An arginine at the head of a helix stands out at this site on the Deinococcus biotin--[acetyl-CoA-carboxylase] ligase, offering both a positive charge and a long stem to lean on. Beyond it, the helix presents leucines and glycines beside an open strand edge.

The target sequence is: MVAERQTNGRGRRGRAWNTAGGALACSVLLPAYPAEHLSLLPLAAGVAVQRAAGVGGLKWPNDLLAPDGRKLGGILLEVDLRGAVARRAVLGVGLNVRSAPPGAAALNEFCPGLTRAEVLGRLLGELEELLTPPLSPPQLLDAWREVNVTLGQQVRLFQGSQERLGTAQSIDASGALWVRGEDGEAFRVTAGDVALVGTLPQQK

The starting design is a 72-residue minibinder: MSALEKEAMEFFEAVEKAEPEDYDDGHKKYKHPNGFELEFIKNKKDKTIEIIIKTPNFIFIVHLPDDDDDDD

Structure prediction before any mutation:
């Protein structure tokens, strides 16, 4: 953002930007964090994004869903490694604010008049609250549990080429999802897309 | 709403309303009184605008399409 407030009075570039800008797309370069937080950063970012949006719930691991199950946005975490040392993490955020692709939802359907600027400002504040200094791992996990729409749901996912069905039961200390399969056995999921089965999931 | 959150919101609104000629050579840099450092980069090849927001703890890079002359 501009250090000077003079851009407010400079005219109509905002109209060209407004016609182009139904979505908020940003990258956030994160500072270094203790090793115990690295696996939780996607979940913490999800909490920040959900709080910035003010509606919806988190589908593990990286999606924000509208109350009707359509996708509002997504989060991507990339970790840059040089040799055996993590150098930095970059958080990508995409949120549909005033417009959305077919089959997805936009935030202003639920909060009319919500702007990308409001969401960006909230996101900055929520990231600072959650990560500066970072909340403890248990606190981050509890924050995620309060806003998720994954736990308790039947889920479909892939482990390698294998499709599996089960009930999402919990997340563990590392942020991995534990699913009880149809055979009654619990299994651990560390990554990958999860689809909510039934009335909540939306096609991607 | 924190003071930082409010300033970021007001700034982004101002950038969305800025005139295209406010970008002299496709690159501008400002230092905001609240401690933010701000940079605009217009990429004519990709037809995008990047807004770089440096706070004490984070660097935000906001990506916007630059539509102002590309279809006519």
């Amino acid at each position: 953002m501009v250090a000077e407030r003079q851009t407010n009075g400079r005219g109509r570039r905002g109209r060209a930007w407004n016609t182009a800008g139904g979505a908020l797309a940003c990258s956030v370069l994160l500072p270094a964090y203790p090793a115990e937080h690295l696996s939780l950063l996607p979940l913490a970012a999800g909490v920040a994004v959900q709080r910035a949006a003010g509606v919806g719930g988190l589908k593990w691991p990286n999606d924000l869903l509208a109350p009707d199950g359509r996708k509002l946005g997504g989060i991507l975490l990339e970790v840059d490694l040089r040799g055996a040392v993590a150098r930095r993490a970059v958080l990508g955020v995409g949120l549909n604010v005033r417009s959305a692709p077919p089959g997805a939802a936009a935030l202003n359907e639920f909060c009319p008049g919500l702007t990308r600027a409001e969401v960006l400002g909230r996101l900055l504040g929520e990231l600072e609250e959650l990560l500066t200094p970072p909340l403890s791992p248990p606190q981050l996990l509890d924050a995620w549990r309060e806003v998720n729409v994954t736990l308790g749901q039947q889920v479909r996912l892939f482990q390698g080429s294998q499709e599996r069905l089960g009930t999402a039961q919990s997340i563990d200390a590392s942020g991995a999802l534990w699913v009880r399969g149809e055979d009654g056995e619990a299994f651990r999921v560390t990554a990958g897309d999860v689809a909510l089965v039934g009335t909540l999931p939306q096609q991607k | 709403m924190s003071a930082l959150e409010k300033e970021a919101m007001e700034f982004f609104e101002a950038v969305e309303k800025a005139e295209p000629e406010d970008y002299d050579d496709g690159h501008k840099k400002y230092k905001h009184p609240n401690g933010f450092e701000l940079e605009f980069i217009k990429n004519k090849k990709d037809k995008t605008i990047e807004i770089i927001i440096k706070t004490p703890n984070f660097i935000f890079i906001v990506h916007l399409p630059d539509d102002d002359d590309d279809d006519d």

All structures here are predicted, and every change in binding is computed from them rather than measured.

At the start, the binder's first helix lies along the target helix, with binder Glu16 forming a salt bridge to target Arg116. The binder's fourth strand pairs with the target strand through backbone hydrogen bonds. Each mutant is made from, and compared with, the best binder so far, called the parent sequence.

Against the target, the p.Glu19Leu/p.Asp68Asn mutant is predicted to perform on par with the parent sequence. Binder Glu19, in a loop, and Asp68, in the second helix, only graze target Arg10 and Arg13, respectively. Their replacements hold no lasting contact, and a shift brings binder Glu5 near the like-charged target Glu126. Neither lost charge seems important, and the parent sequence stays.

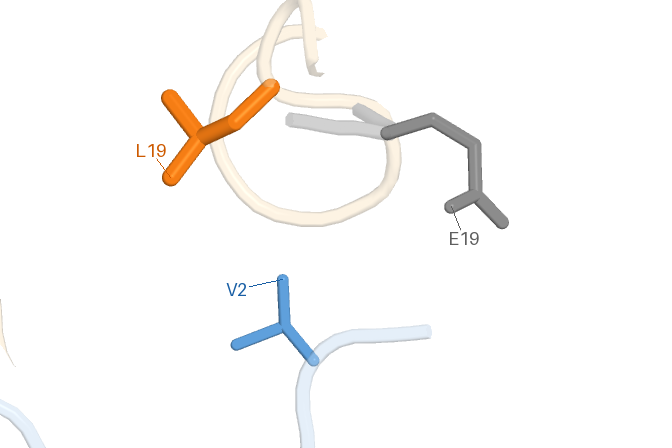
The p.Glu19Leu edit near target Val2, with the old binder laid onto the new pose (old side chain gray, new orange, target blue). In every panel, a dashed line is a polar contact in that particular model; the text follows the consensus of the predictions, so the two can differ.

Predicted binding under p.Val15Ala/p.His63Leu is preserved. Shortening binder Val15 in the first helix removes its contact with target Val2. On the fourth strand, Leu63 gives up the histidine's packing against target Ala25 and Cys26 but keeps the backbone bond to Ala25, which needs no particular side chain. The binder shifts, and neither edit is kept.

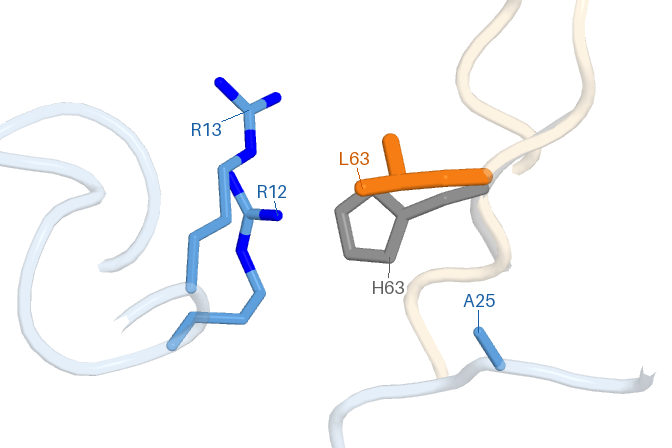
The p.His63Leu edit with target Arg12, Arg13 and Ala25, old binder superimposed.

The modelled grip of the p.Ala18Met/p.Phe40Ala mutant tightens greatly. Binder loop position 18 has no stable target contact before or after, while position 40, on the second strand, loses target Val2. As the binder resettles, its Thr55 leaves target Leu124, and its Phe60 leaves target Leu120 and Leu123. These losses do not explain the gain, and neither edit can be credited alone. Both enter the parent sequence.

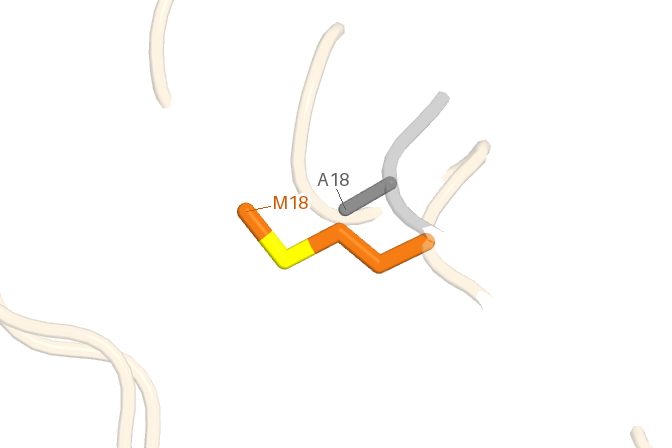
The p.Ala18Met edit, old binder superimposed, with no target residue near enough to draw.

If the binder takes on p.Phe12Gln/p.Lys47Glu, its engagement is expected to be severely impaired. Binder Phe12, in the first helix, rests against target Arg116, Ala117 and Leu120, whereas glutamine reaches only Ala117. Position 47, on the third strand, stays out of steady contact. Lost nonpolar packing is the likelier cause, though untested alone. New contacts with target Leu29 and Gly21 in the shifted pose do not compensate, and the pair is dropped.

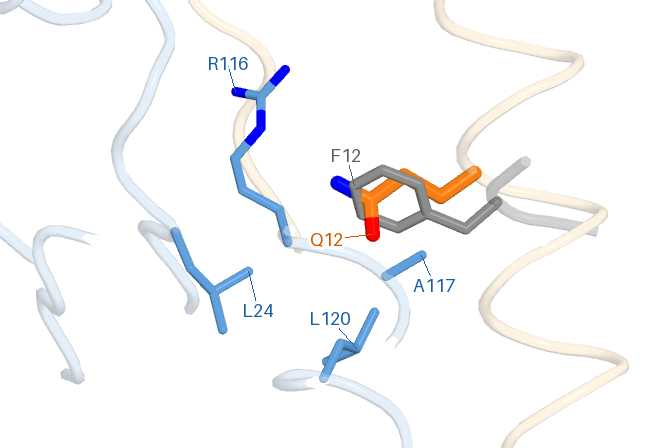
The p.Phe12Gln edit among target Leu24, Arg116, Ala117 and Leu120.

The pair p.Glu5Gln/p.Lys42Arg improves predicted binding. In the first helix, Glu5 touches target Gly125, while Gln5 also covers Gly121. Glycines leave the helix backbone exposed, which may suit a neutral amide better than an acid. Position 42, on the second strand, has no regular partner in either form, and binder His63 gains a hydrogen bond to target Ser27. Their contributions cannot be separated, and both edits are carried forward.

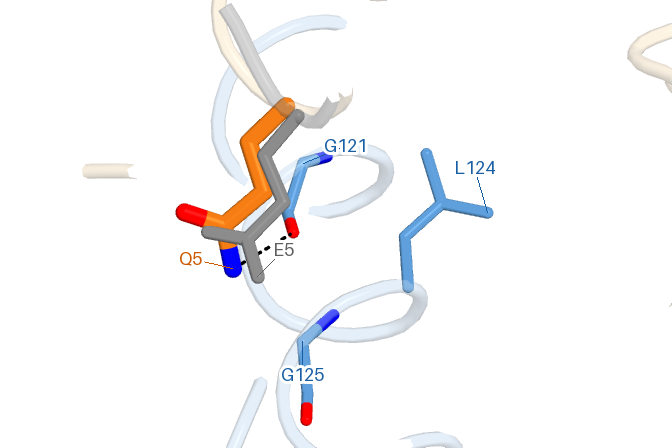
The p.Glu5Gln edit beside target Gly121, Leu124 and Gly125.

The binder is changed by p.Ala8Leu, and what follows is a large predicted impairment. Both side chains at this first-helix position merely brush target Leu124, so the contacts offer no explanation. The binder moves, perhaps because the larger leucine lacks room. Alanine stays.

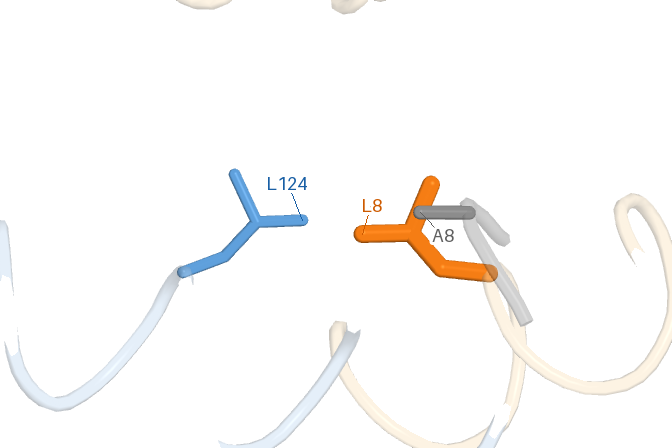
The p.Ala8Leu edit next to target Leu124.

Against the target, the p.Phe12Trp/p.Glu16Ala mutant is predicted to perform far worse than the parent sequence. Tryptophan keeps the phenylalanine's partners and adds target Leu24, but alanine, a helical turn away, cannot form the salt bridge to target Arg116. Binder Glu13 also loses target Ala117, and His63 loses target Cys26 and Ser27. The missing charge, the bulkier ring or both could be responsible, and neither edit is retained.

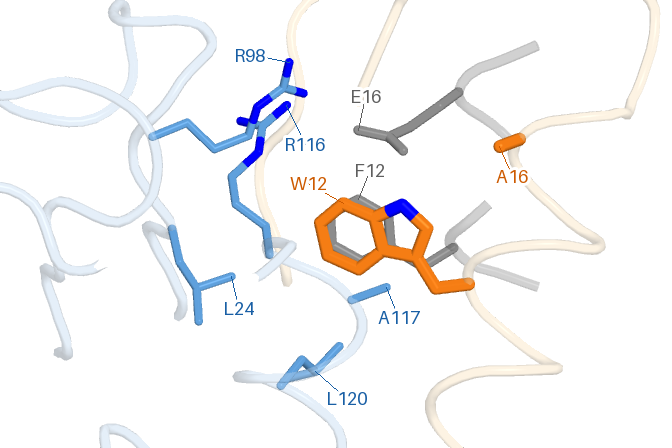
The p.Phe12Trp/p.Glu16Ala edits with target Leu24, Arg98, Arg116, Ala117 and Leu120.

Computed binding under p.Glu13Asp/p.Asp46Asn is preserved. The shorter Asp13 in the first helix only skims target Ala117, where glutamate packs, while binder Met9 gains target Gly121. Loop position 46 forms no persistent contact either way. Close packing at position 13 appears dispensable, and the parent sequence stands.

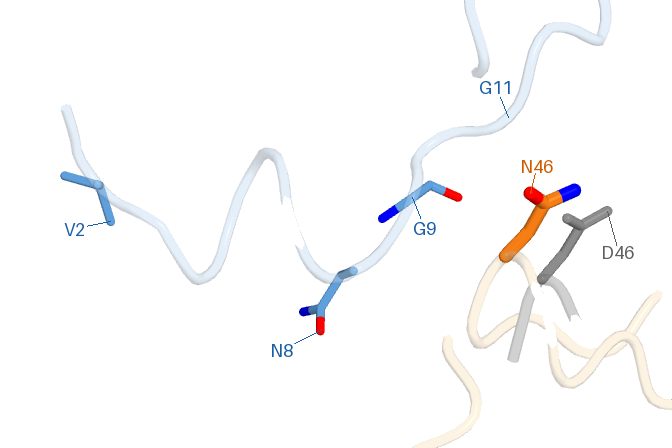
The p.Asp46Asn edit with target Val2, Asn8, Gly9 and Gly11.

The modelled grip of the p.Phe58Ala mutant loosens. From the fourth strand, Phe58 spans target Val28, Leu30, Pro31, Leu127 and Glu128, bridging strand and helix. Alanine's methyl group makes only glancing contacts and probably leaves that space unfilled. The shifted binder finds other contacts with target Arg122 and Glu128, but these fall short, so phenylalanine remains.

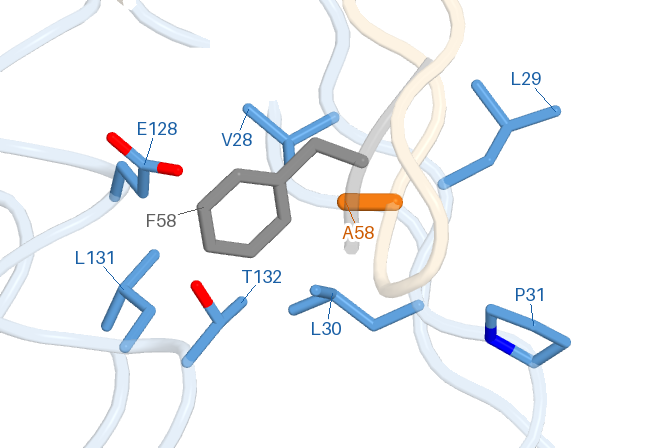
The p.Phe58Ala edit amid target Val28, Leu29, Leu30, Pro31, Glu128 and Thr132.

If the binder takes on p.Asn57His/p.Ile59Thr, its engagement is expected to be preserved. Histidine at loop position 57 still meets target Thr132 but lacks the asparagine's hydrogen bond to target Glu128. On the fourth strand, threonine, branched like isoleucine, keeps both backbone bonding and packing with target Leu29. Neither edit is adopted.

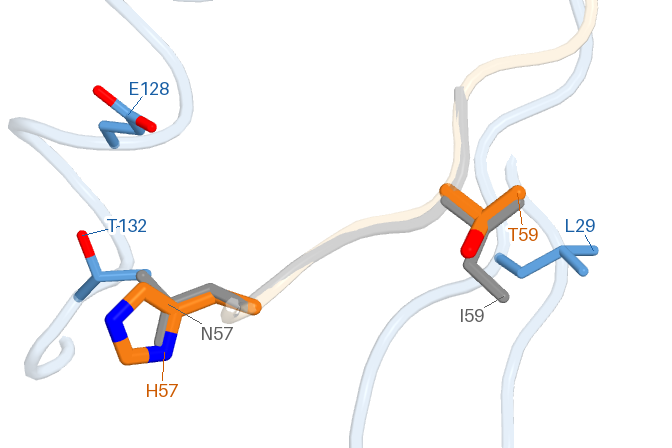
The p.Asn57His/p.Ile59Thr edits with target Leu29, Glu128 and Thr132.

The pair p.Gln5Ala/p.Ile53Val has essentially no effect on predicted binding. Binder Ala5 keeps target Gly121 but loses Gly125. On the third strand, Ile53 lightly touches target Leu120 and Leu124, and valine only the latter. A shift sets binder Met1 against target Gly121 and Arg122, possibly offsetting the losses. The parent sequence is unchanged.

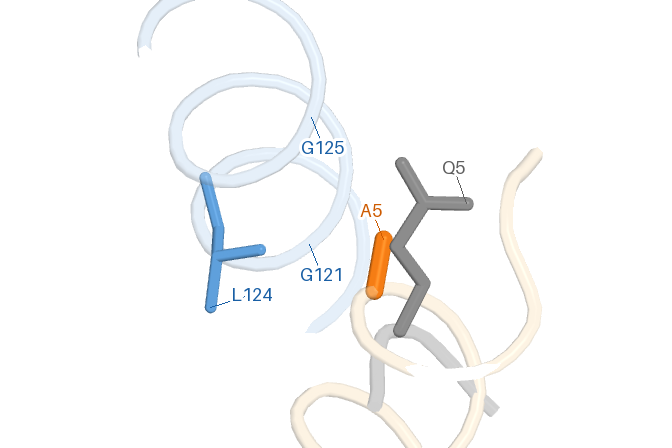
The p.Gln5Ala edit beside target Gly121, Leu124 and Gly125.

The binder is changed by p.Ile61Arg/p.Leu64Ala, and a severe computed impairment follows. On the fourth strand, Arg61 keeps the backbone bond to target Ser27, while Ala64 loses a faint contact with target Thr19. The pose moves, and binder Asn57 and His63 lose their hydrogen bonds to target Glu128 and Ser27. A charge at 61 or lost bulk at 64 may unsettle the strand. Both edits are discarded.

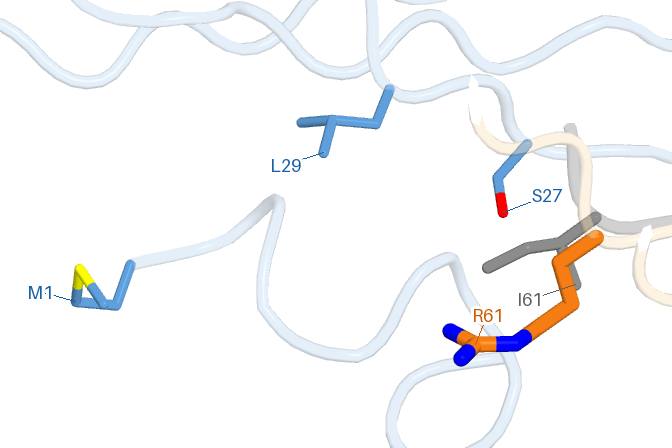
The p.Ile61Arg edit with target Met1, Ser27 and Leu29.

Against the target, the p.His63Tyr mutant is predicted to match the parent sequence. Tyrosine, another polar aromatic residue, reproduces the histidine's contacts with target Ala25, Cys26 and Ser27 and adds packing on Ser27. Elsewhere, binder Asp46 gains a salt bridge to target Arg15, while binder Pro65 leaves target Thr19. Added contacts need not bring a net benefit, and histidine stays.

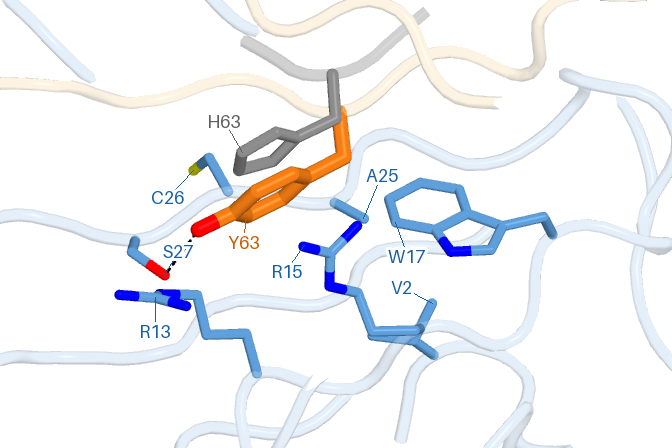
The p.His63Tyr edit with target residues including Arg15, Trp17, Ala25, Cys26 and Ser27.

Predicted binding under p.Ile59Arg/p.His63Arg is preserved. Binder Arg59 keeps the backbone bond to target Leu29 without the packing. In the altered pose, Arg63 just grazes target Ala25, losing even the backbone bond. The contacts do not explain this tolerance, and the edits are not taken up.

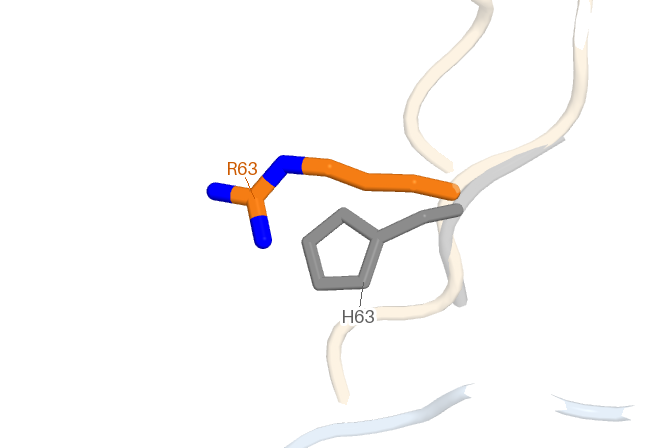
The p.His63Arg edit, old binder superimposed, with no target residue within drawing range.

The modelled grip of the p.Met9Phe/p.Glu13Asp mutant loosens sharply. In the first helix, Phe9 meets target Ala117 and Glu118 just as methionine does, while Asp13 loses Ala117. Hydrogen bonds from binder Asn57 and His63 to target Glu128 and Ser27 also disappear. Since Asp13 is tolerated in another pairing, suspicion falls on the rigid ring replacing flexible methionine, although that edit is not isolated. The pair is dropped.

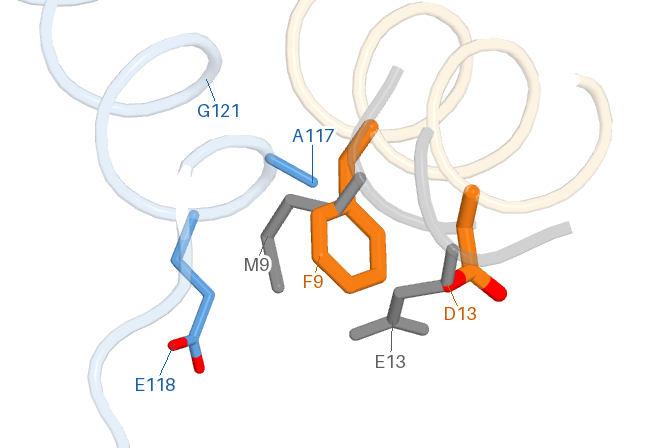
The p.Met9Phe/p.Glu13Asp edits against target Ala117, Glu118 and Gly121.

If the binder takes on p.Ile59Thr alone, its engagement is expected to be preserved. Threonine again holds target Leu29 by backbone bonding and packing, although binder Pro65 loses target Thr19. Position 59 apparently need not be fully nonpolar. The parent sequence stays.

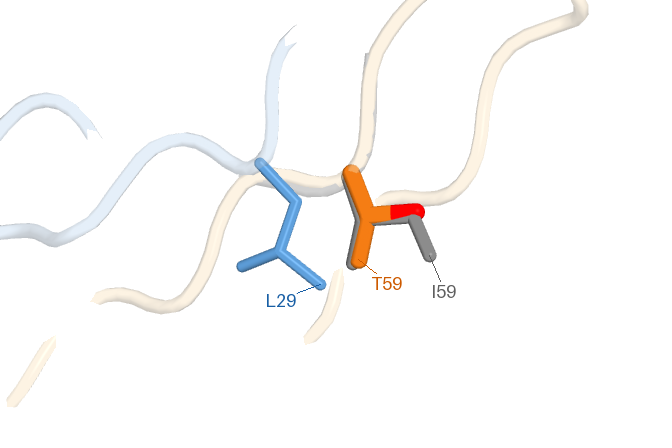
The p.Ile59Thr edit beside target Leu29.

The edit p.Phe60Leu improves predicted binding. On the fourth strand, Phe60 contacts target Val28, Leu124 and Leu127, and leucine trades Leu127 for Cys26 and Leu120. The smaller, branched side chain may fit better between the target's strand and helix. Binder Phe58 meanwhile exchanges target Leu30 and Pro31 for Leu124, and binder Met9 gains target Gly121. The edit is kept.

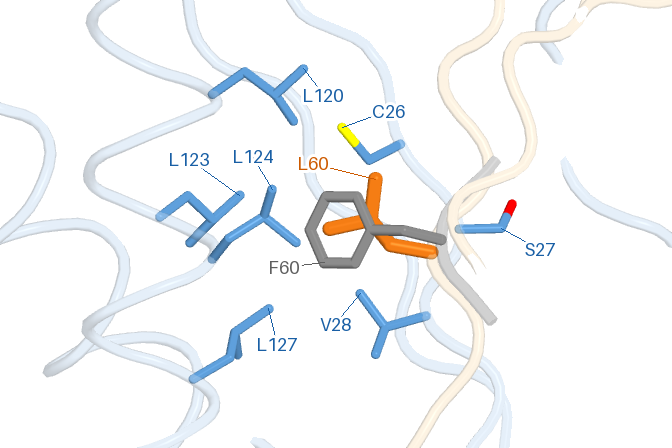
The p.Phe60Leu edit among target Cys26, Val28, Leu120, Leu124 and Leu127.

The best design overall is therefore p.Glu5Gln/p.Ala18Met/p.Phe40Ala/p.Lys42Arg/p.Phe60Leu, with a confidently modelled interface and far better predicted binding than the start.

Its sequence is: MSALQKEAMEFFEAVEKMEPEDYDDGHKKYKHPNGFELEAIRNKKDKTIEIIIKTPNFILIVHLPDDDDDDD

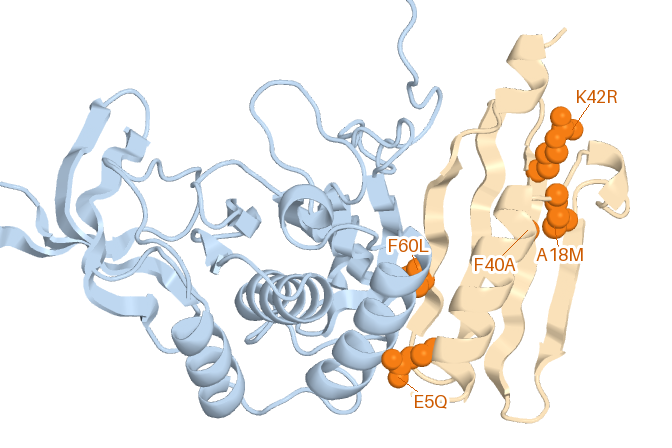
The final complex, target pale blue and binder pale orange, with side chains that differ from the start as orange spheres.

For this target, the predictions favor a binder that engages strand and helix together. Binder positions 59, 61 and 63 pair by backbone with target Leu29, Ser27 and Ala25, and both 59 and 63 accept varied side chains. The space between the target's strand and helix suits nonpolar binder residues, with a large ring at 58 and leucine over phenylalanine at 60. Along the binder's helix, the favored set is Gln5 over the target glycines, flexible Met9 by target Ala117, Phe12 against target Arg116 and Leu120, and acidic Glu16 opposite the arginine's charge. The binder's Met18/Ala40 combination is also favored, though neither residue holds a target contact.

The predictions argue against leucine at binder position 8 and alanine at 58. On the less direct evidence of paired edits, they also discourage a ring at 9, glutamine or tryptophan at 12, removing the acid at 16, and arginine at 61 combined with alanine at 64.